Interviewer: The target is a response regulatory domain-containing protein from Mesotoga, possibly just one domain of it: MKILIVEDEKNIVLSLKLMLEKMGHDVVCTRSGVEALEISRKISPDLVLLDIVLPGMDGFLVCQAMRKESDTSKTPIIFISALSREEDIKKAFNAGANEYIVKPFTPEKIRETVEKWL

The starting design is a 69-residue minibinder: DDERRRREELIELVLEALFKYQVAMTELEEELRDSPNLTERERRRIERRMEELRQMMDAFAEQYADYLD

Computed backbone of the complex, before any changes:
Amino acid sequence: MKILIVEDEKNIVLSLKLMLEKMGHDVVCTRSGVEALEISRKISPDLVLLDIVLPGMDGFLVCQAMRKESDTSKTPIIFISALSREEDIKKAFNAGANEYIVKPFTPEKIRETVEKWL
Amino acid sequence: DDERRRREELIELVLEALFKYQVAMTELEEELRDSPNLTERERRRIERRMEELRQMMDAFAEQYADYLD
Repeated sequence: MKILIVEDEKNIVLSLKLMLEKMGHDVVCTRSGVEALEISRKISPDLVLLDIVLPGMDGFLVCQAMRKESDTSKTPIIFISALSREEDIKKAFNAGANEYIVKPFTPEKIRETVEKWL
Repeated sequence: DDERRRREELIELVLEALFKYQVAMTELEEELRDSPNLTERERRRIERRMEELRQMMDAFAEQYADYLD
């Protein structure tokens, strides 16, 4: 399966990449919300892991944009974020997210969530 | 297959270190976010600690880059 990681923090990307590759997935990474939209159109990922806080375009806008495009409108989108307030979580689901994982995350949480949506 | 086992053991070690990094960074971020009466000195101290943690984790991960690829 192809998984797109949209995350600016290098060490979080490494953690996710190691977990997902161990599960046998192909991983593509980007640190930019605008680039994430371009990559999503090009590679048609089977699932997106998305941080909220990104340089330029925030993750809520990325999620909303993906939901408006026919090629990506049904792609599973899982937020992963340090933001734990109920209002942030509600905003993510209102933007069209399928799940919301609060940092810190474990390999078990990532595996369970990814398997649910693939 | 000793090479495969060694690689898997190194990956588990790196993932454990990355989890501890996540926990420590999250605690510092919460301290910045949830402490309304921080002085500028206190805020800068926390930010320096976060930068120190990031640099330590970057160096650790770089040390294992060849084995993880």

What surface does it cover?

Designer: Its two helices cover the target helix running from N11 to K22 and neighboring loops around E9, R85 and P104. The structures are modeled, so every effect on binding is a prediction rather than a measurement.

Interviewer: One step changes the binder's Y to T at position 21 and T to L at 26. Y21 hydrogen-bonds to target E9 and contacts N11, while T26 rests on P104.

Designer: The predicted effect is negative. L26 still meets P104, but T21 has no stable contact. Threonine is probably too short, though the two substitutions aren't separated.

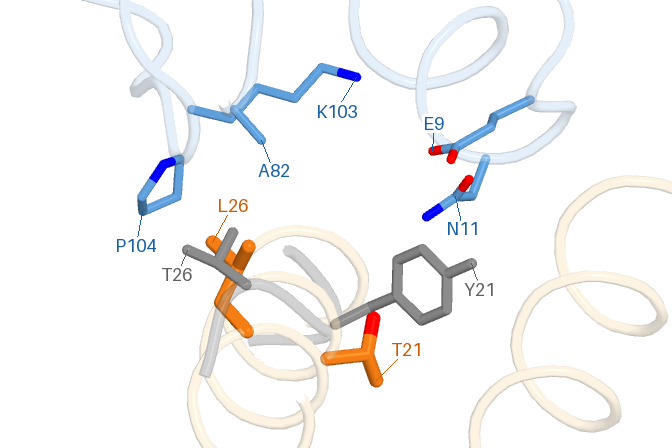
Substitutions at 21 and 26 near target E9, N11 and P104, with old side chains gray, new ones orange and target residues blue. These views use one predicted model apiece and draw its polar contacts as dashes; the text counts only contacts that most of the models share.

Interviewer: What about D to Y at position 34, which only grazes target R85?

Designer: That is predicted to be beneficial and is carried forward. Y34 lies against target L83 and R85 and hydrogen-bonds to D88 and the backbone of S84 and R85. Its length and hydroxyl likely let it engage this loop.

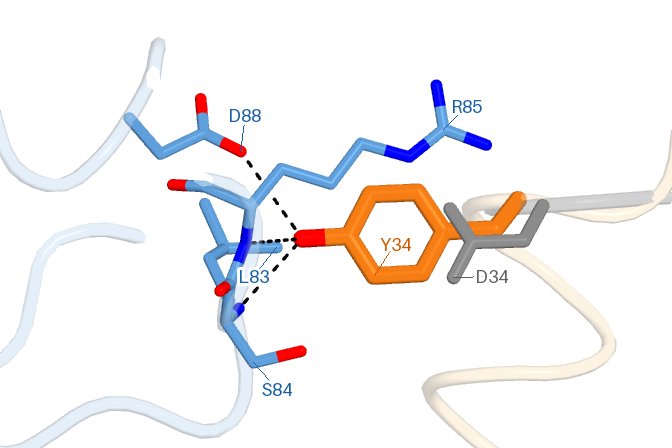
D to Y at 34 near target L83, S84, R85 and D88, with the old binder overlaid on the new pose.

Interviewer: And E to D at position 29, now resting on target A82?

Designer: It is a poorer predicted binder. D29 hardly reaches A82, and binder R54 loses its salt bridge to E9. The shorter side chain may let the binder shift.

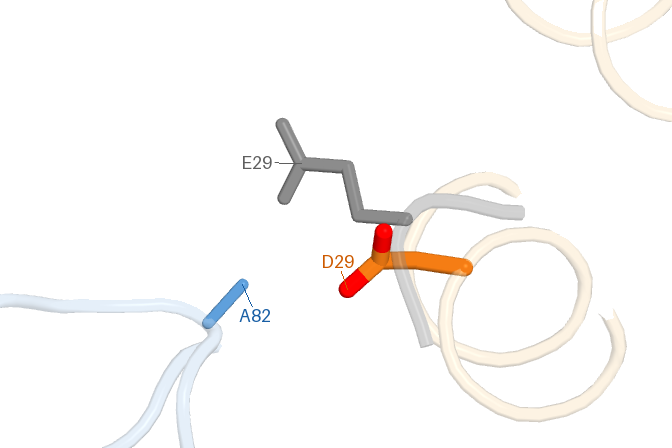
E to D at 29 beside target A82.

Interviewer: D to Q at position 58? The aspartate forms a salt bridge with target K10 and a hydrogen bond with N11.

Designer: Superior by the score, so it joins the best design so far. Q58 merely leans on K10, but binder Y21 and R54 gain hydrogen bonds to N11, which may outweigh the lost bonds.

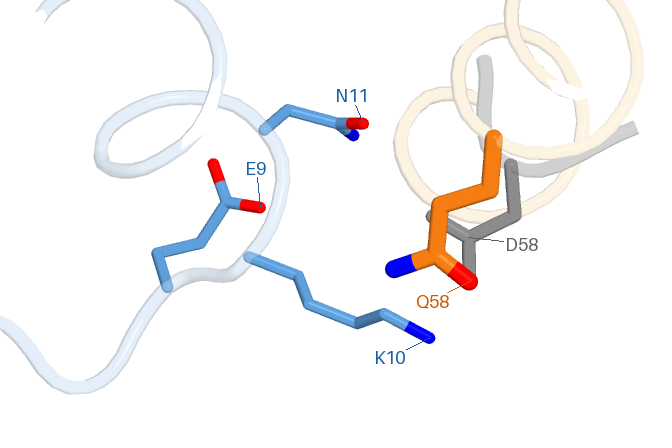
D to Q at 58 near target E9, K10 and N11.

Interviewer: M to N at position 57, which sits against target N11?

Designer: The predicted effect is strongly negative. N57 scarcely meets N11, suggesting that methionine's long nonpolar chain fills space asparagine cannot.

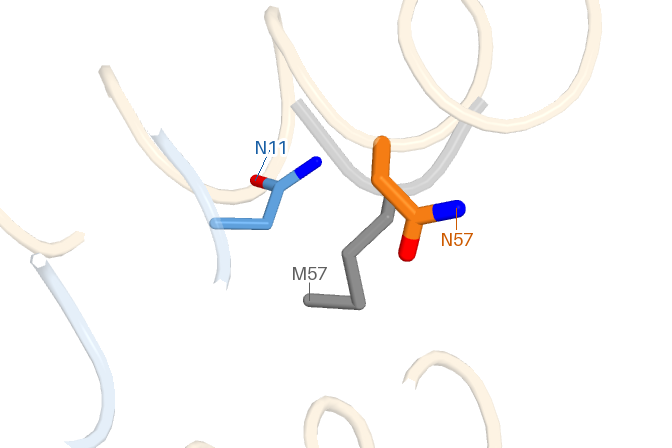
M to N at 57 beside target N11.

Interviewer: L to K at position 15, with L to A at 18? The first leucine contacts target S15, L18 and M19, the second N11, L14 and S15.

Designer: The pair is predicted to be highly deleterious. The binder can't be placed reliably, so its contacts are unknown. Putting a charge on a greasy patch while removing nearby bulk is a plausible cause.

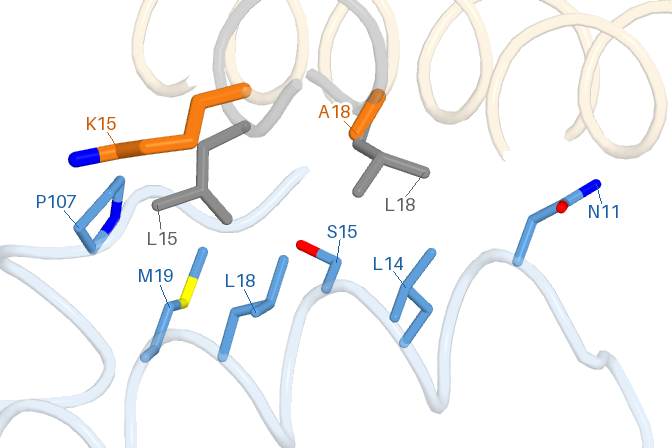
Substitutions at 15 and 18 near target N11, L14, S15, L18 and M19.

Interviewer: E to Q at position 12, which pairs with target K22?

Designer: That is predicted to be neutral and isn't kept. Q12 only brushes K22, so this salt bridge seems to add little.

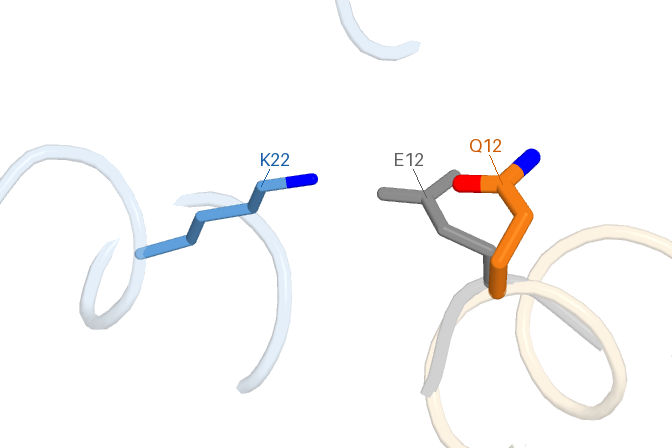
E to Q at 12 beside target K22.

Interviewer: F to Y at position 19, with Q to D at 58? F19 covers target P104, F105 and T106, and Q58 touches K10.

Designer: Together they are inferior by the score. Y19 keeps those contacts. D58 regains its bonds to K10 and N11, while binder Y21 and R54 lose theirs to N11. That reversal makes aspartate the likelier cause.

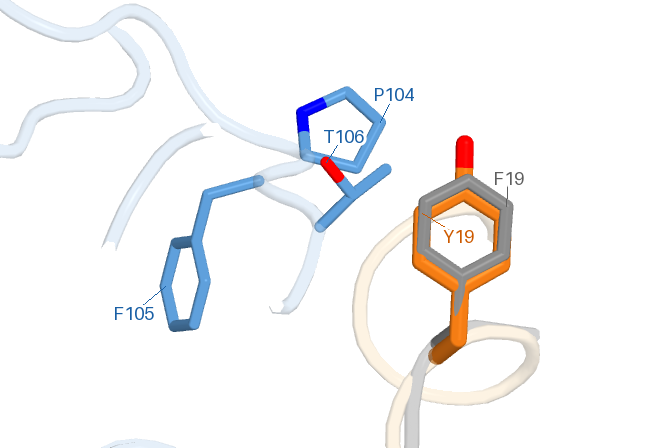
F to Y at 19 near target P104, F105 and T106.

Interviewer: L to F at position 15, against target S15, L18 and M19?

Designer: This gives a much poorer predicted binder. F15 keeps L18 and M19 but loses S15. The ring may be too bulky for a site that suits leucine.

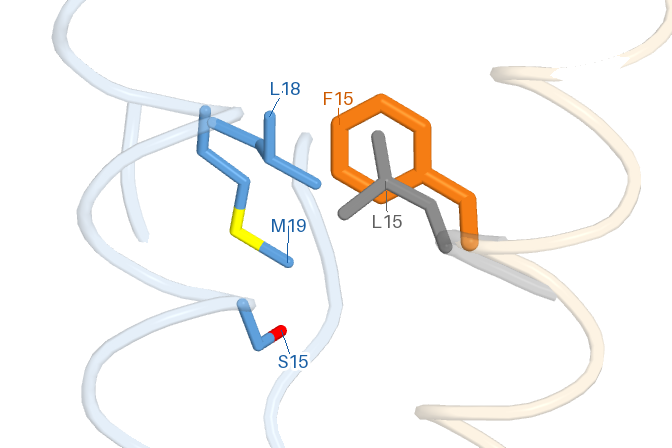
L to F at 15 near target S15, L18 and M19.

Interviewer: L to N at position 18, with E to R at 30? The leucine contacts target N11, L14 and S15, while E30 grazes A82 and S84.

Designer: The predicted effect is positive, and both are retained. N18 hydrogen-bonds to the target backbone at N11 and touches S15, while R30 bonds to it at A82 and K103. Both can donate hydrogen bonds to exposed carbonyls, which may explain the gain, but neither earns the credit alone.

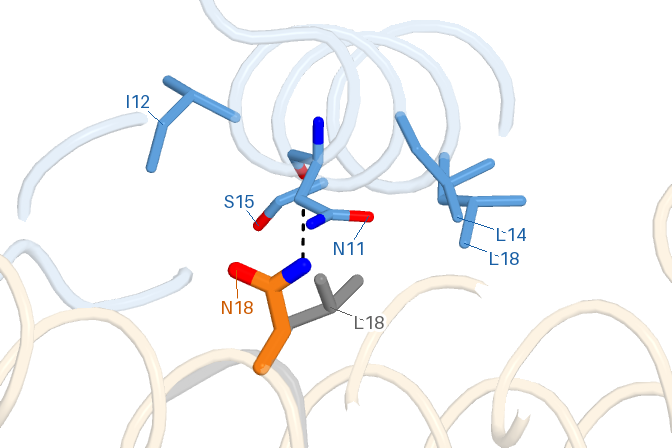
L to N at 18 near target N11, L14 and S15.

Interviewer: I to S at position 11, with Y to T at 21? I11 contacts target L18, and Y21 bonds to E9 and N11.

Designer: The result is far inferior by the score. S11 and T21 hardly reach target L18 and N11, respectively. Losing either larger side chain could be responsible.

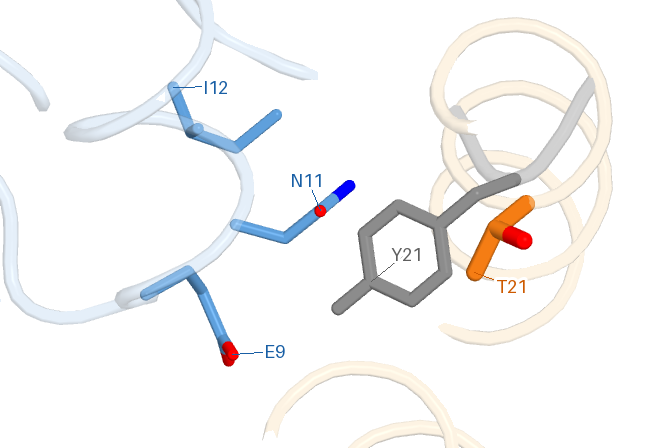
Y to T at 21 near target E9, N11 and I12.

Interviewer: E to D at position 12, with T to V at 26? E12 now only skims target K22, and T26 rests on A82.

Designer: The predicted effect is negligible, so neither stays. D12 forms a salt bridge with K22 and V26 touches A82 and K103, but binder R30 loses its bond to K103. Gains and losses may cancel.

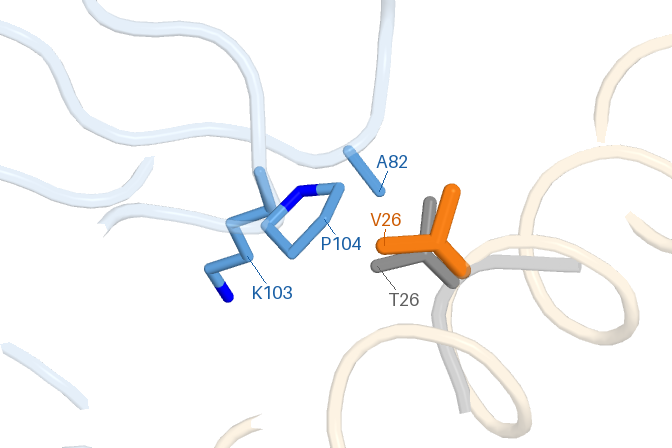
T to V at 26 near target A82, K103 and P104.

Interviewer: F to Y at position 19 alone, over target P104, F105 and T106?

Designer: It is level by the score, and phenylalanine stays. Y19 covers the same residues, so the hydroxyl seems tolerated. That points further to D58 in the earlier pair.

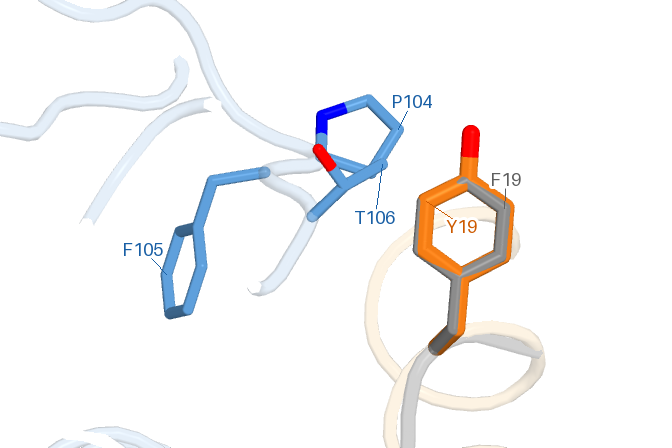
F to Y at 19 against target P104, F105 and T106.

Interviewer: Y to R at position 21, replacing the tyrosine bonded to target E9 and N11?

Designer: That is predicted to be strongly deleterious. Despite E9's opposite charge, R21 finds no lasting partner. Like threonine, it lacks the rigid ring that probably holds tyrosine's hydroxyl in place.

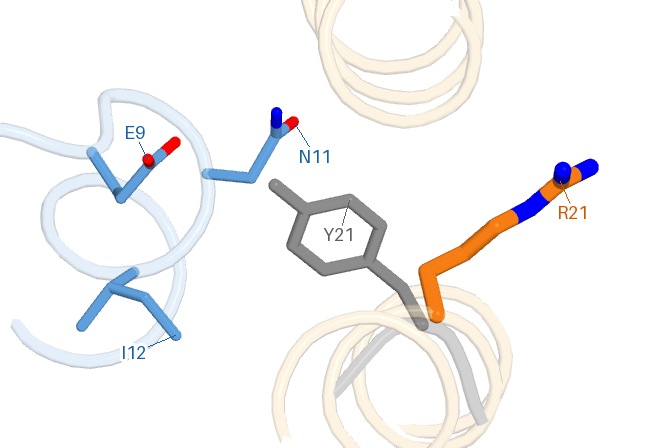
Y to R at 21 near target E9, N11 and I12.

Interviewer: R to H at position 33, which lies on target L83?

Designer: The substitution is predicted to be neutral and is left out. H33 also lies on L83, so contact apparently matters more than charge here.

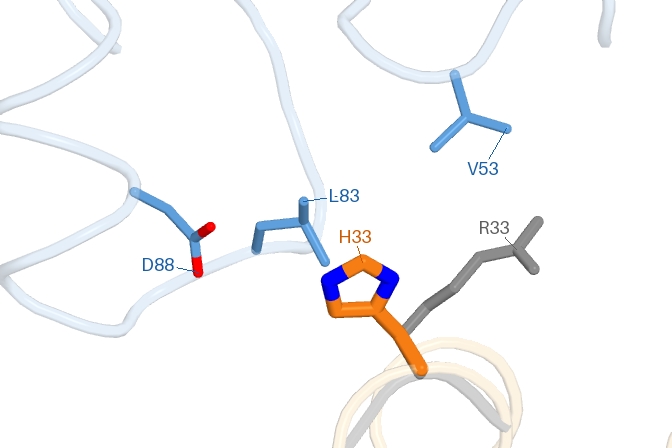
R to H at 33 near target V53, L83 and D88.

Interviewer: R to Y at position 54? The arginine has a salt bridge with target E9 and a hydrogen bond to N11 involving backbone.

Designer: It makes a far poorer predicted binder. Y54 touches E9 but forms neither bond, suggesting that this acidic spot needs the positive charge.

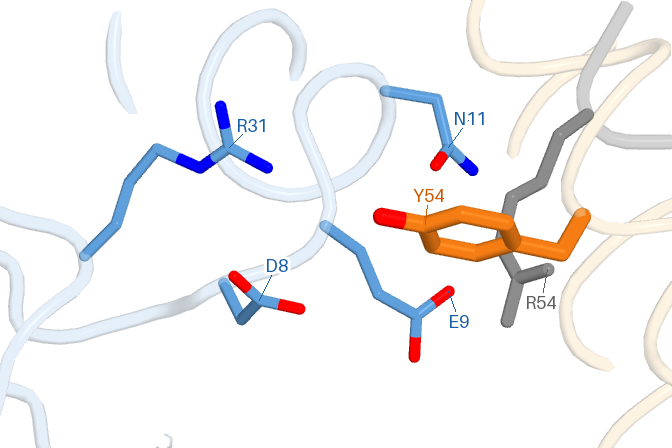
R to Y at 54 near target D8, E9 and N11.

Interviewer: F to Y at position 19, with V to K at 23? Both original residues touch target P104, and F19 also meets F105 and T106.

Designer: The predicted effect is about nil, and neither is adopted. Y19 holds its contacts while K23 largely leaves P104, so valine's contact looks dispensable.

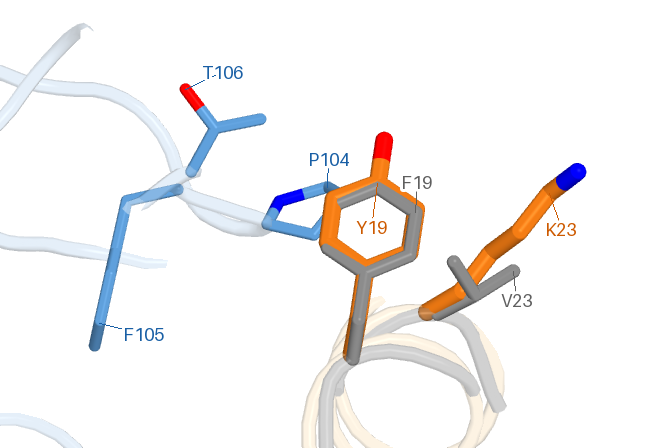
Substitutions at 19 and 23 near target P104, F105 and T106.

Interviewer: Which design is best overall?

Designer: The one with N18, R30, Y34 and Q58, a far better predicted binder than the start, with a confidently modeled interface: DDERRRREELIELVLEANFKYQVAMTELERELRYSPNLTERERRRIERRMEELRQMMQAFAEQYADYLD

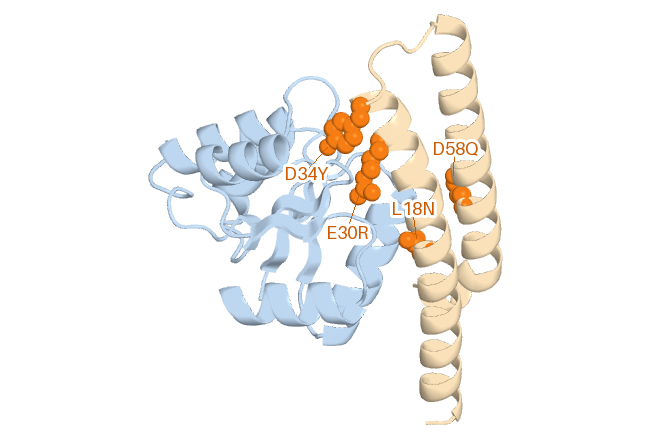
The final complex, with the target pale blue, the binder pale orange and changed side chains as orange spheres.

Interviewer: What does this target want from a binder?

Designer: The predictions favor leucine at binder position 15 on the target's L18 and M19, and an aromatic ring at 19 over P104 to T106, beside the unvaried Q22. Around target E9 and N11, they favor binder Y21, R54 and M57, with glutamine rather than aspartate at 58. Along the target's A82 to D88 stretch, they favor binder E29, Y34 and R30, the last supported only together with N18. Positions 12, 23 and 33 look tolerant. They argue against a bulky ring at 15, shorter side chains at 29 or 57, and giving up the tyrosine at 21 or the arginine at 54.